Antibody Fv variants against a PRC-barrel domain-containing protein

Target, a PRC-barrel domain-containing protein from Pseudonocardiales: MLFSEARRRDVVSTDTATRVARVDGFVVAAGPARVVLLRLGKVAGEGSLLSWEDLEGFGPDAATIADVSVIRTPHDEMEKRADSRELEIMGKRVITERGDELGNITDVDFDLDTGAVTTFLTRKEAIAADRLIGHGRYAVVVST

Starting antibody Fv: VH: QITLKESGPTLVKPTQTLTLTCTFSGFSLETNRMGASWIRQPPGKALEWLASIGMFNDKEYNPSLKSRLTVTKDTSKNQVVLTMTNMDPVDTATYYCARSFGGILKYWGQGTLVTVSS VL: DIQMTQSPSSLSTSVGDRVTITCRASQDINDYLAWYQQKPGKAPKLLIYDAKFLQSGVASRFSGSGSGTDFTFTISSLQPEDVATYFCQQLESDLATFGQGTKLEIK

Structure prediction before any mutation:
Amino acid sequence: MLFSEARRRDVVSTDTATRVARVDGFVVAAGPARVVLLRLGKVAGEGSLLSWEDLEGFGPDAATIADVSVIRTPHDEMEKRADSRELEIMGKRVITERGDELGNITDVDFDLDTGAVTTFLTRKEAIAADRLIGHGRYAVVVST
Amino acid sequence: QITLKESGPTLVKPTQTLTLTCTFSGFSLETNRMGASWIRQPPGKALEWLASIGMFNDKEYNPSLKSRLTVTKDTSKNQVVLTMTNMDPVDTATYYCARSFGGILKYWGQGTLVTVSS
Amino acid sequence: DIQMTQSPSSLSTSVGDRVTITCRASQDINDYLAWYQQKPGKAPKLLIYDAKFLQSGVASRFSGSGSGTDFTFTISSLQPEDVATYFCQQLESDLATFGQGTKLEIK
Repeated sequence: MLFSEARRRDVVSTDTATRVARVDGFVVAAGPARVVLLRLGKVAGEGSLLSWEDLEGFGPDAATIADVSVIRTPHDEMEKRADSRELEIMGKRVITERGDELGNITDVDFDLDTGAVTTFLTRKEAIAADRLIGHGRYAVVVST
Repeated sequence: QITLKESGPTLVKPTQTLTLTCTFSGFSLETNRMGASWIRQPPGKALEWLASIGMFNDKEYNPSLKSRLTVTKDTSKNQVVLTMTNMDPVDTATYYCARSFGGILKYWGQGTLVTVSS
Repeated sequence: DIQMTQSPSSLSTSVGDRVTITCRASQDINDYLAWYQQKPGKAPKLLIYDAKFLQSGVASRFSGSGSGTDFTFTISSLQPEDVATYFCQQLESDLATFGQGTKLEIK
């Protein structure tokens, strides 16, 4: 599944069978490359962040959670950066440890069941996500 | 290869009900659980979204046309069906079905021109 | 209701020229905007999603930019095969709303 396809998915609470939010973005962590947080928009209540582990499922048309209590506000520095979009990986430049520029991320391929990230896509090439070392405001850094 | 094909009448009289069918090939609506949308385009005019249906049979309609529209999905036939009541000459348009991914319309049918005329 | 206003409504220019088309939303739609190309007698083709990302297989001369309410679509060097009508679409609301279109012709 691509991030561009998974974005804007409704988040449905199974306890009420109602839409309570919409997926707006993804936070990727290294070692291994995986989705760790969803950043949410149109949240019916408070909060903006959802841990991957708190999903009941991530389907083709909707993501599901048990109830709205799993949607939270930032509580540490990483989550504040996630909420401010600093950790947004889409559109970031990709550089190697040696400083070679590989292009900008146009999409990301991941497994809906596990959240495992497999591939970063650029206009020129597909980059294996197991090369991910880290990312921040400046760039995504991959191994040579 | 994923394809969509619209089928139905090309000529409809005023006040009649239009029924259009979108048939999907190259994937299964049952196993792929996805959204579909209907869009129309009057000759030389802008695209107008009509209706969408999602994986849970959740339906959305253009508010200006909602009273005239019904969308359904038959996963066993790999089809999505649009019904539009009380047709008028201003409804003359090319009607498209499209596969939606979060509102983005990646795959489009060829379109079918429907003329509403006495 | 989100209204999309596209300009210009038509444009005639020369091969190799830079083409710029704009869309304005009646309210903040973040970056939830798509651009489509439609050639005569054909269905629309997705070119750009989320304001700036090129769909797979789309030529690099096409680009998009903007956020909030003002969005720009650019062809860096017009080619003969780019003669078409171009539409924007907002993706913020459940109501898929399109711009009126821009008809692009070659002088």

The target site includes basic residues (R7, R8, R19, R22, K42), acidic ones (E5, D24, D61) and nonpolar ones (V12, A62, M90). Antibody residues are marked HC for heavy chain or LC for light chain, and unmarked residues belong to the target. Numbering runs sequentially along each chain. All structures and binding changes here are computed, and none is measured at the bench. The baseline is the best design so far, initially the starting Fv, which has no reliable modelled pose.

Design 1. What does LC Y32D do in CDR-L1, where the tyrosine's contacts are unknown?

Result: Predicted binding is reduced, and the start remains the baseline. The variant cannot be placed reliably either, so contacts offer no explanation.

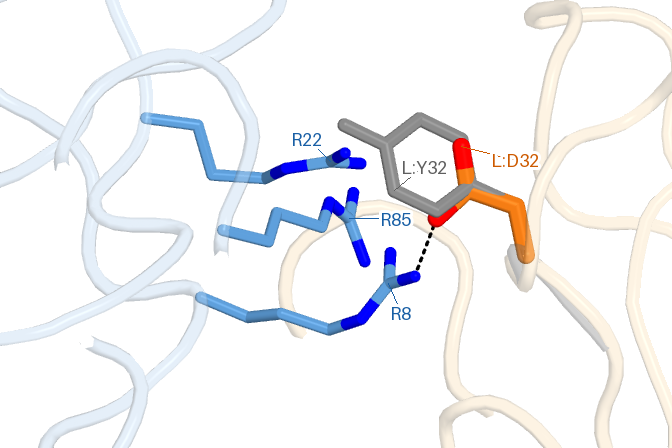
LC Y32D is overlaid near target R8, R22 and R85, with the old side chain gray, the new one orange and target residues blue. Each close-up shows one of several predicted models, with close polar atoms joined by dashes; the discussion ignores those that don't recur across predictions.

Design 2. What about HC R33L/F101Y, at CDR-H1 and CDR-H3 positions whose partners are also uncertain?

Result: The pair reduces predicted binding and is dropped. The pose stays unresolved, and neither mutation can be singled out.

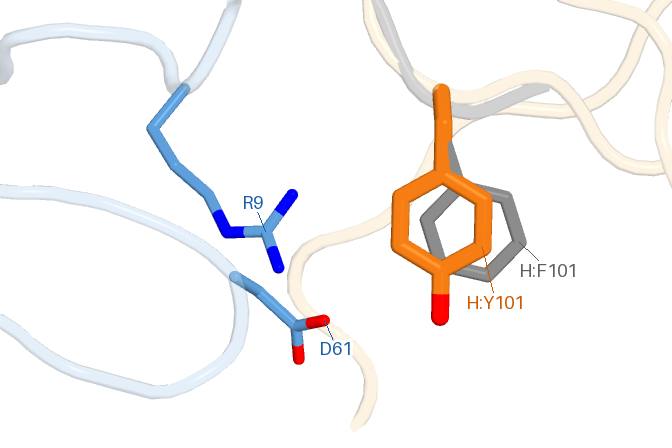
HC F101Y is overlaid near target R9 and D61.

Design 3. How does HC I104L fare, swapping a CDR-H3 isoleucine with no assignable contacts for its isomer?

Result: Predicted binding is greatly improved, and this becomes the baseline. The Fv now takes a definite pose, although HC L104 only grazes S4 and R8. Moving the side-chain branch away from the backbone may help the loop settle, but such light contact does not explain so large a gain.

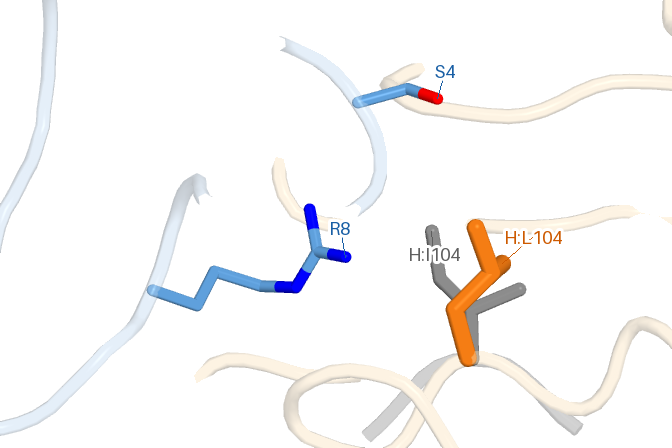
HC I104L is shown with target S4 and R8.

Design 4. The backbone of HC G102 in CDR-H3 hydrogen-bonds to R8, while LC Y32 lies against R7, R8 and R22 and hydrogen-bonds to D24. What follows from HC G102N with LC Y32S?

Result: Predicted binding is sharply reduced, with no dependable pose, so the baseline stands. Serine probably cannot replace the ring's packing, and asparagine may crowd the loop.

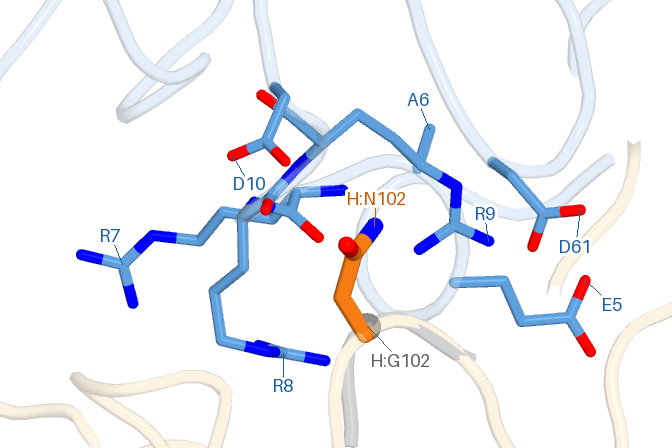
HC G102N is overlaid near target E5, R7, R8, R9 and D61.

Design 5. HC R33 rests on P60, and HC M55 in CDR-H2 contacts P60 and D61, bonding to D61 through its own backbone. What happens when HC R33G/M55S accompanies LC Y32N, which replaces the ring beside the arginines?

Result: There is a large reduction in predicted binding, and the set is discarded. The pose becomes uncertain. Lost packing is a plausible cause, though the three effects cannot be separated.

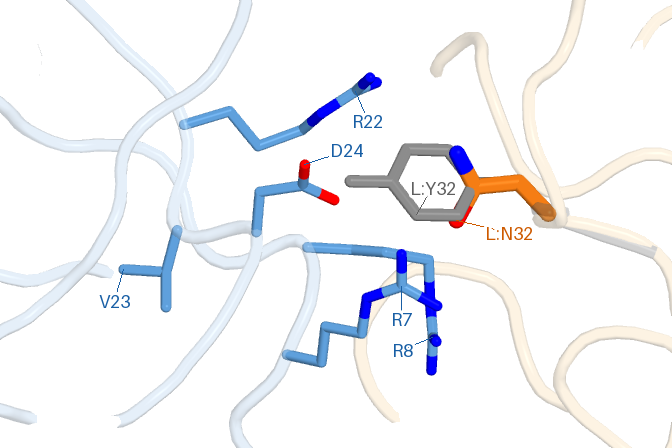
LC Y32N is overlaid near target R7, R8, R22 and D24.

Design 6. HC F101 leans on E5, and its backbone hydrogen-bonds to R8. What if HC F101N is paired with LC Y32E, putting an acid where tyrosine meets the arginines and D24?

Result: Predicted binding is greatly reduced, and neither mutation is kept. No clear pose emerges. Glutamate might seem suited to arginines, but it lacks the ring's flat face and may be repelled by D24.

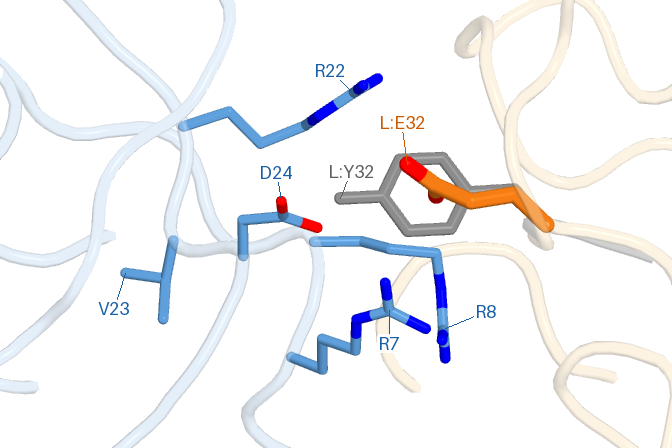
LC Y32E is overlaid near target R7, R8, R22 and D24.

Design 7. LC N30 in CDR-L1 brushes R7, D24 and R85, and LC L91 in CDR-L3 sits against R8. How does LC N30R/L91F fare with HC F101N, which removes the ring beside E5?

Result: The baseline stays, as predicted binding is strongly reduced and the pose is unreliable. Added positive charge near target arginines, or extra bulk at R8, could be responsible.

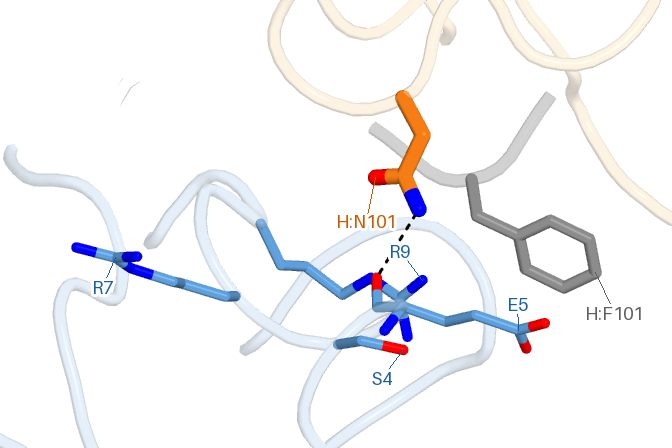
HC F101N is shown with target S4, E5, R7 and R9.

Design 8. HC D58 in CDR-H2 has no consistent target partner, while HC F101 meets E5 and R8. What does HC D58I/F101N do?

Result: Predicted binding is improved, and both mutations enter the baseline. HC I58 packs against V12, and HC N101 hydrogen-bonds to the E5 backbone. Elsewhere, HC E60 gains a salt bridge to R19, HC L104 settles on R8, and LC L91 trades its R8 packing for a backbone hydrogen bond to R22. The bonds from HC G102 to R8 and LC Y49 to D107 disappear.

A nonpolar partner for V12 and an amide for the target backbone both make chemical sense, but neither is tested alone. HC F101N is tolerated here, which suggests that its companions contribute to the losses in designs 6 and 7.

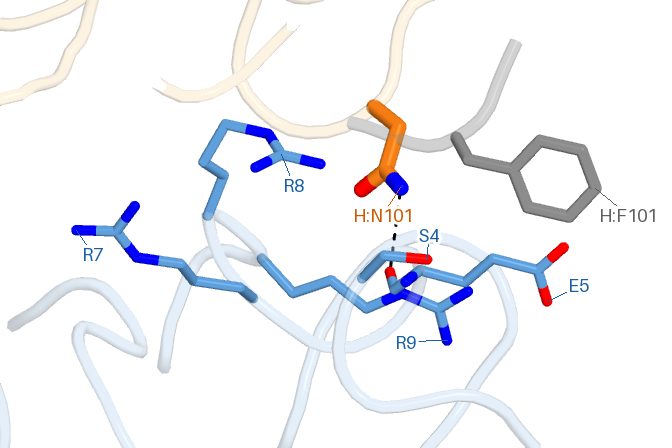
HC F101N is shown with target S4, E5, R7, R8 and R9.

Design 9. HC R33 now only skims P60 and D61, and HC M55 rests against A62 and T64. What comes of HC R33G/M55Q?

Result: The pair improves predicted binding and is carried forward. HC G33 lightly touches D61, while HC Q55 contacts A62 and hydrogen-bonds to its backbone. The gain may reflect that bond, the removal of a little-used arginine, or both.

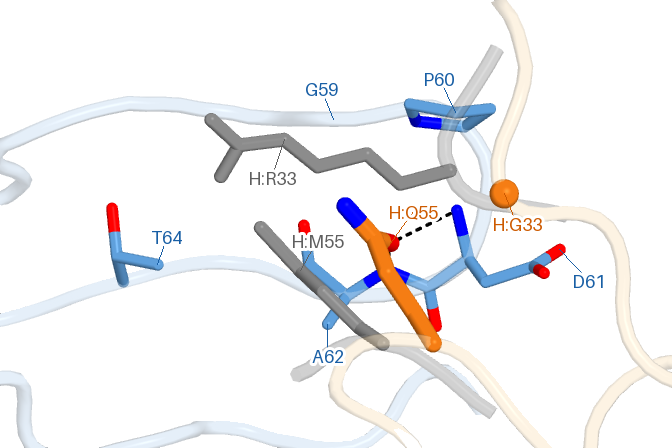
HC R33G/M55Q is shown with target P60, D61, A62 and T64.

Design 10. HC L104 lies on R8, and LC Y32 still engages R7, R8, R22 and D24. What is the effect of HC L104D with LC Y32S?

Result: Predicted binding is greatly reduced, and the baseline is retained. The Fv has no trustworthy placement. Both mutations remove packing surface around R8, and a new negative charge apparently does not compensate.

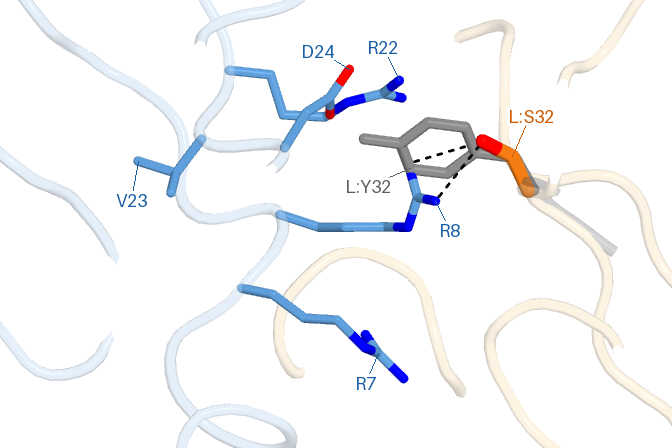
LC Y32S is shown with target R7, R8, R22 and D24.

Design 11. HC Q55 touches A62 and bonds to its backbone. What does shortening it through HC Q55S do?

Result: Predicted binding is essentially unchanged, so the baseline keeps glutamine. HC S55 instead contacts D61 and bonds to its backbone, while HC G35 loses its backbone bond to D61. One polar contact seems to substitute for another.

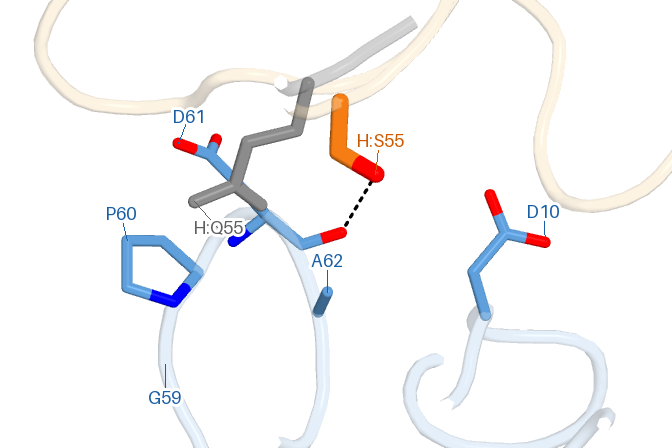
HC Q55S is shown with target P60, D61 and A62.

Design 12. What does LC Y32N do alone, replacing the tyrosine that lies against R7, R8 and R22 and bonds to D24?

Result: Predicted binding is reduced, and tyrosine stays. LC N32 hydrogen-bonds to R8 but reproduces neither the packing nor the D24 bond. LC L91 regains packing against R8 as HC L104 loses it, and the HC G35 bond to D61 goes. A small amide appears to be a poor substitute for an aromatic face among arginines.

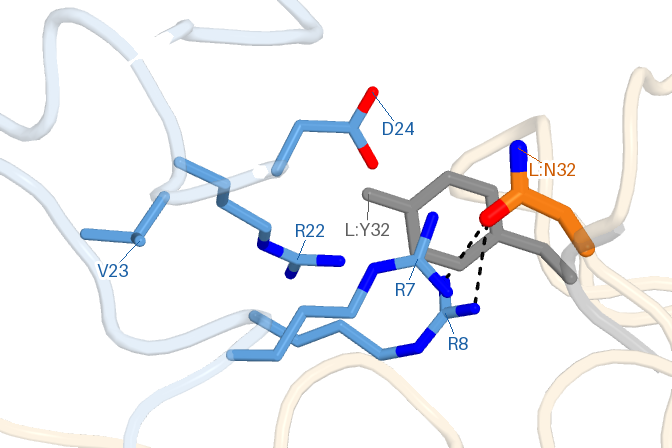
LC Y32N is shown with target R7, R8, R22 and D24.

Design 13. HC M34 in CDR-H1 grazes D61, HC Q55 engages A62, and HC E60 in CDR-H2 forms a salt bridge with R19. How does HC M34P/Q55S/E60D compare?

Result: Predicted binding is improved, making this the baseline. HC P34 packs against D61, HC S55 only brushes D61 and A62, and HC D60 keeps the salt bridge. HC I58 gains contact with R19, while the HC G35 bond to D61 is lost. Since serine alone is neutral, the gain probably involves proline stiffening the loop, the shorter acid, or the combination.

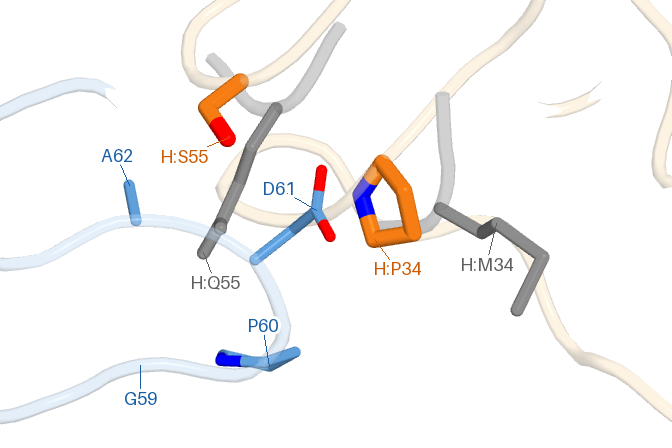
HC M34P/Q55S is shown with target G59, P60, D61 and A62.

Design 14. HC K106 in CDR-H3 just reaches E5. LC Y32 now packs against R7, R8, R22 and D24 and hydrogen-bonds to all but R8. What follows from HC K106D with LC Y32D?

Result: Predicted binding is sharply reduced, with no credible pose, and the pair is dropped. Losing the ring probably matters, in line with design 1, and acids near E5 and D24 may add repulsion.

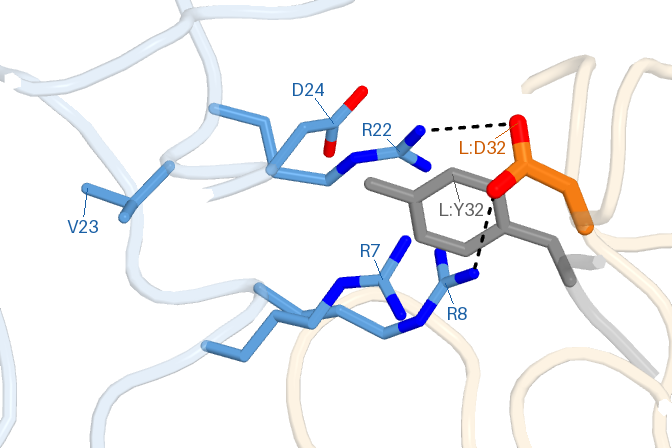
LC Y32D is shown with target R7, R8, R22 and D24.

The best overall is design 13, carrying HC R33G/M34P/M55S/D58I/E60D/F101N/I104L with the starting light chain. Its modelled interface is confident, and its predicted binding is greatly improved over the start.

Its sequence: VH: QITLKESGPTLVKPTQTLTLTCTFSGFSLETNGPGASWIRQPPGKALEWLASIGSFNIKDYNPSLKSRLTVTKDTSKNQVVLTMTNMDPVDTATYYCARSNGGLLKYWGQGTLVTVSS VL: DIQMTQSPSSLSTSVGDRVTITCRASQDINDYLAWYQQKPGKAPKLLIYDAKFLQSGVASRFSGSGSGTDFTFTISSLQPEDVATYFCQQLESDLATFGQGTKLEIK

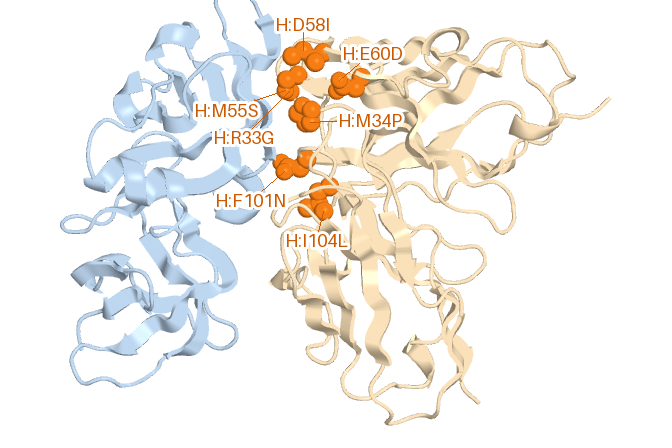
The whole complex shows the target in pale blue and the binder in pale orange, with side chains that differ from the start as orange spheres.

Against this target, the predictions favor a tyrosine at LC 32, set among R7, R8, R22 and D24, with acids pairing with the surrounding positive charges. LC D31 meets R7, LC D50 meets R7 and R8, LC E92 meets R22, LC D94 meets R19 and K42, and HC D60 meets R19. Further aromatic packing comes from HC F56 on V12 and T64, LC Y49 on S4, and LC F53 on M90 and G91. These further aromatics and the light-chain acids are never varied, so their value is inferred from the structure.

Leucine at HC 104, beside R8, has the clearest individual support. In combinations, the predictions also favor asparagine at HC 101 for bonding to E5 and R8, isoleucine at HC 58, and glycine and proline at HC 33 and 34 near D61. HC 55 accepts glutamine or serine. The main thing to avoid is a small polar or acidic replacement for LC Y32, however basic its surroundings look. HC G102N, HC L104D, HC K106D, HC R33L/F101Y and LC N30R/L91F also warrant caution, although each mutation appears only alongside others.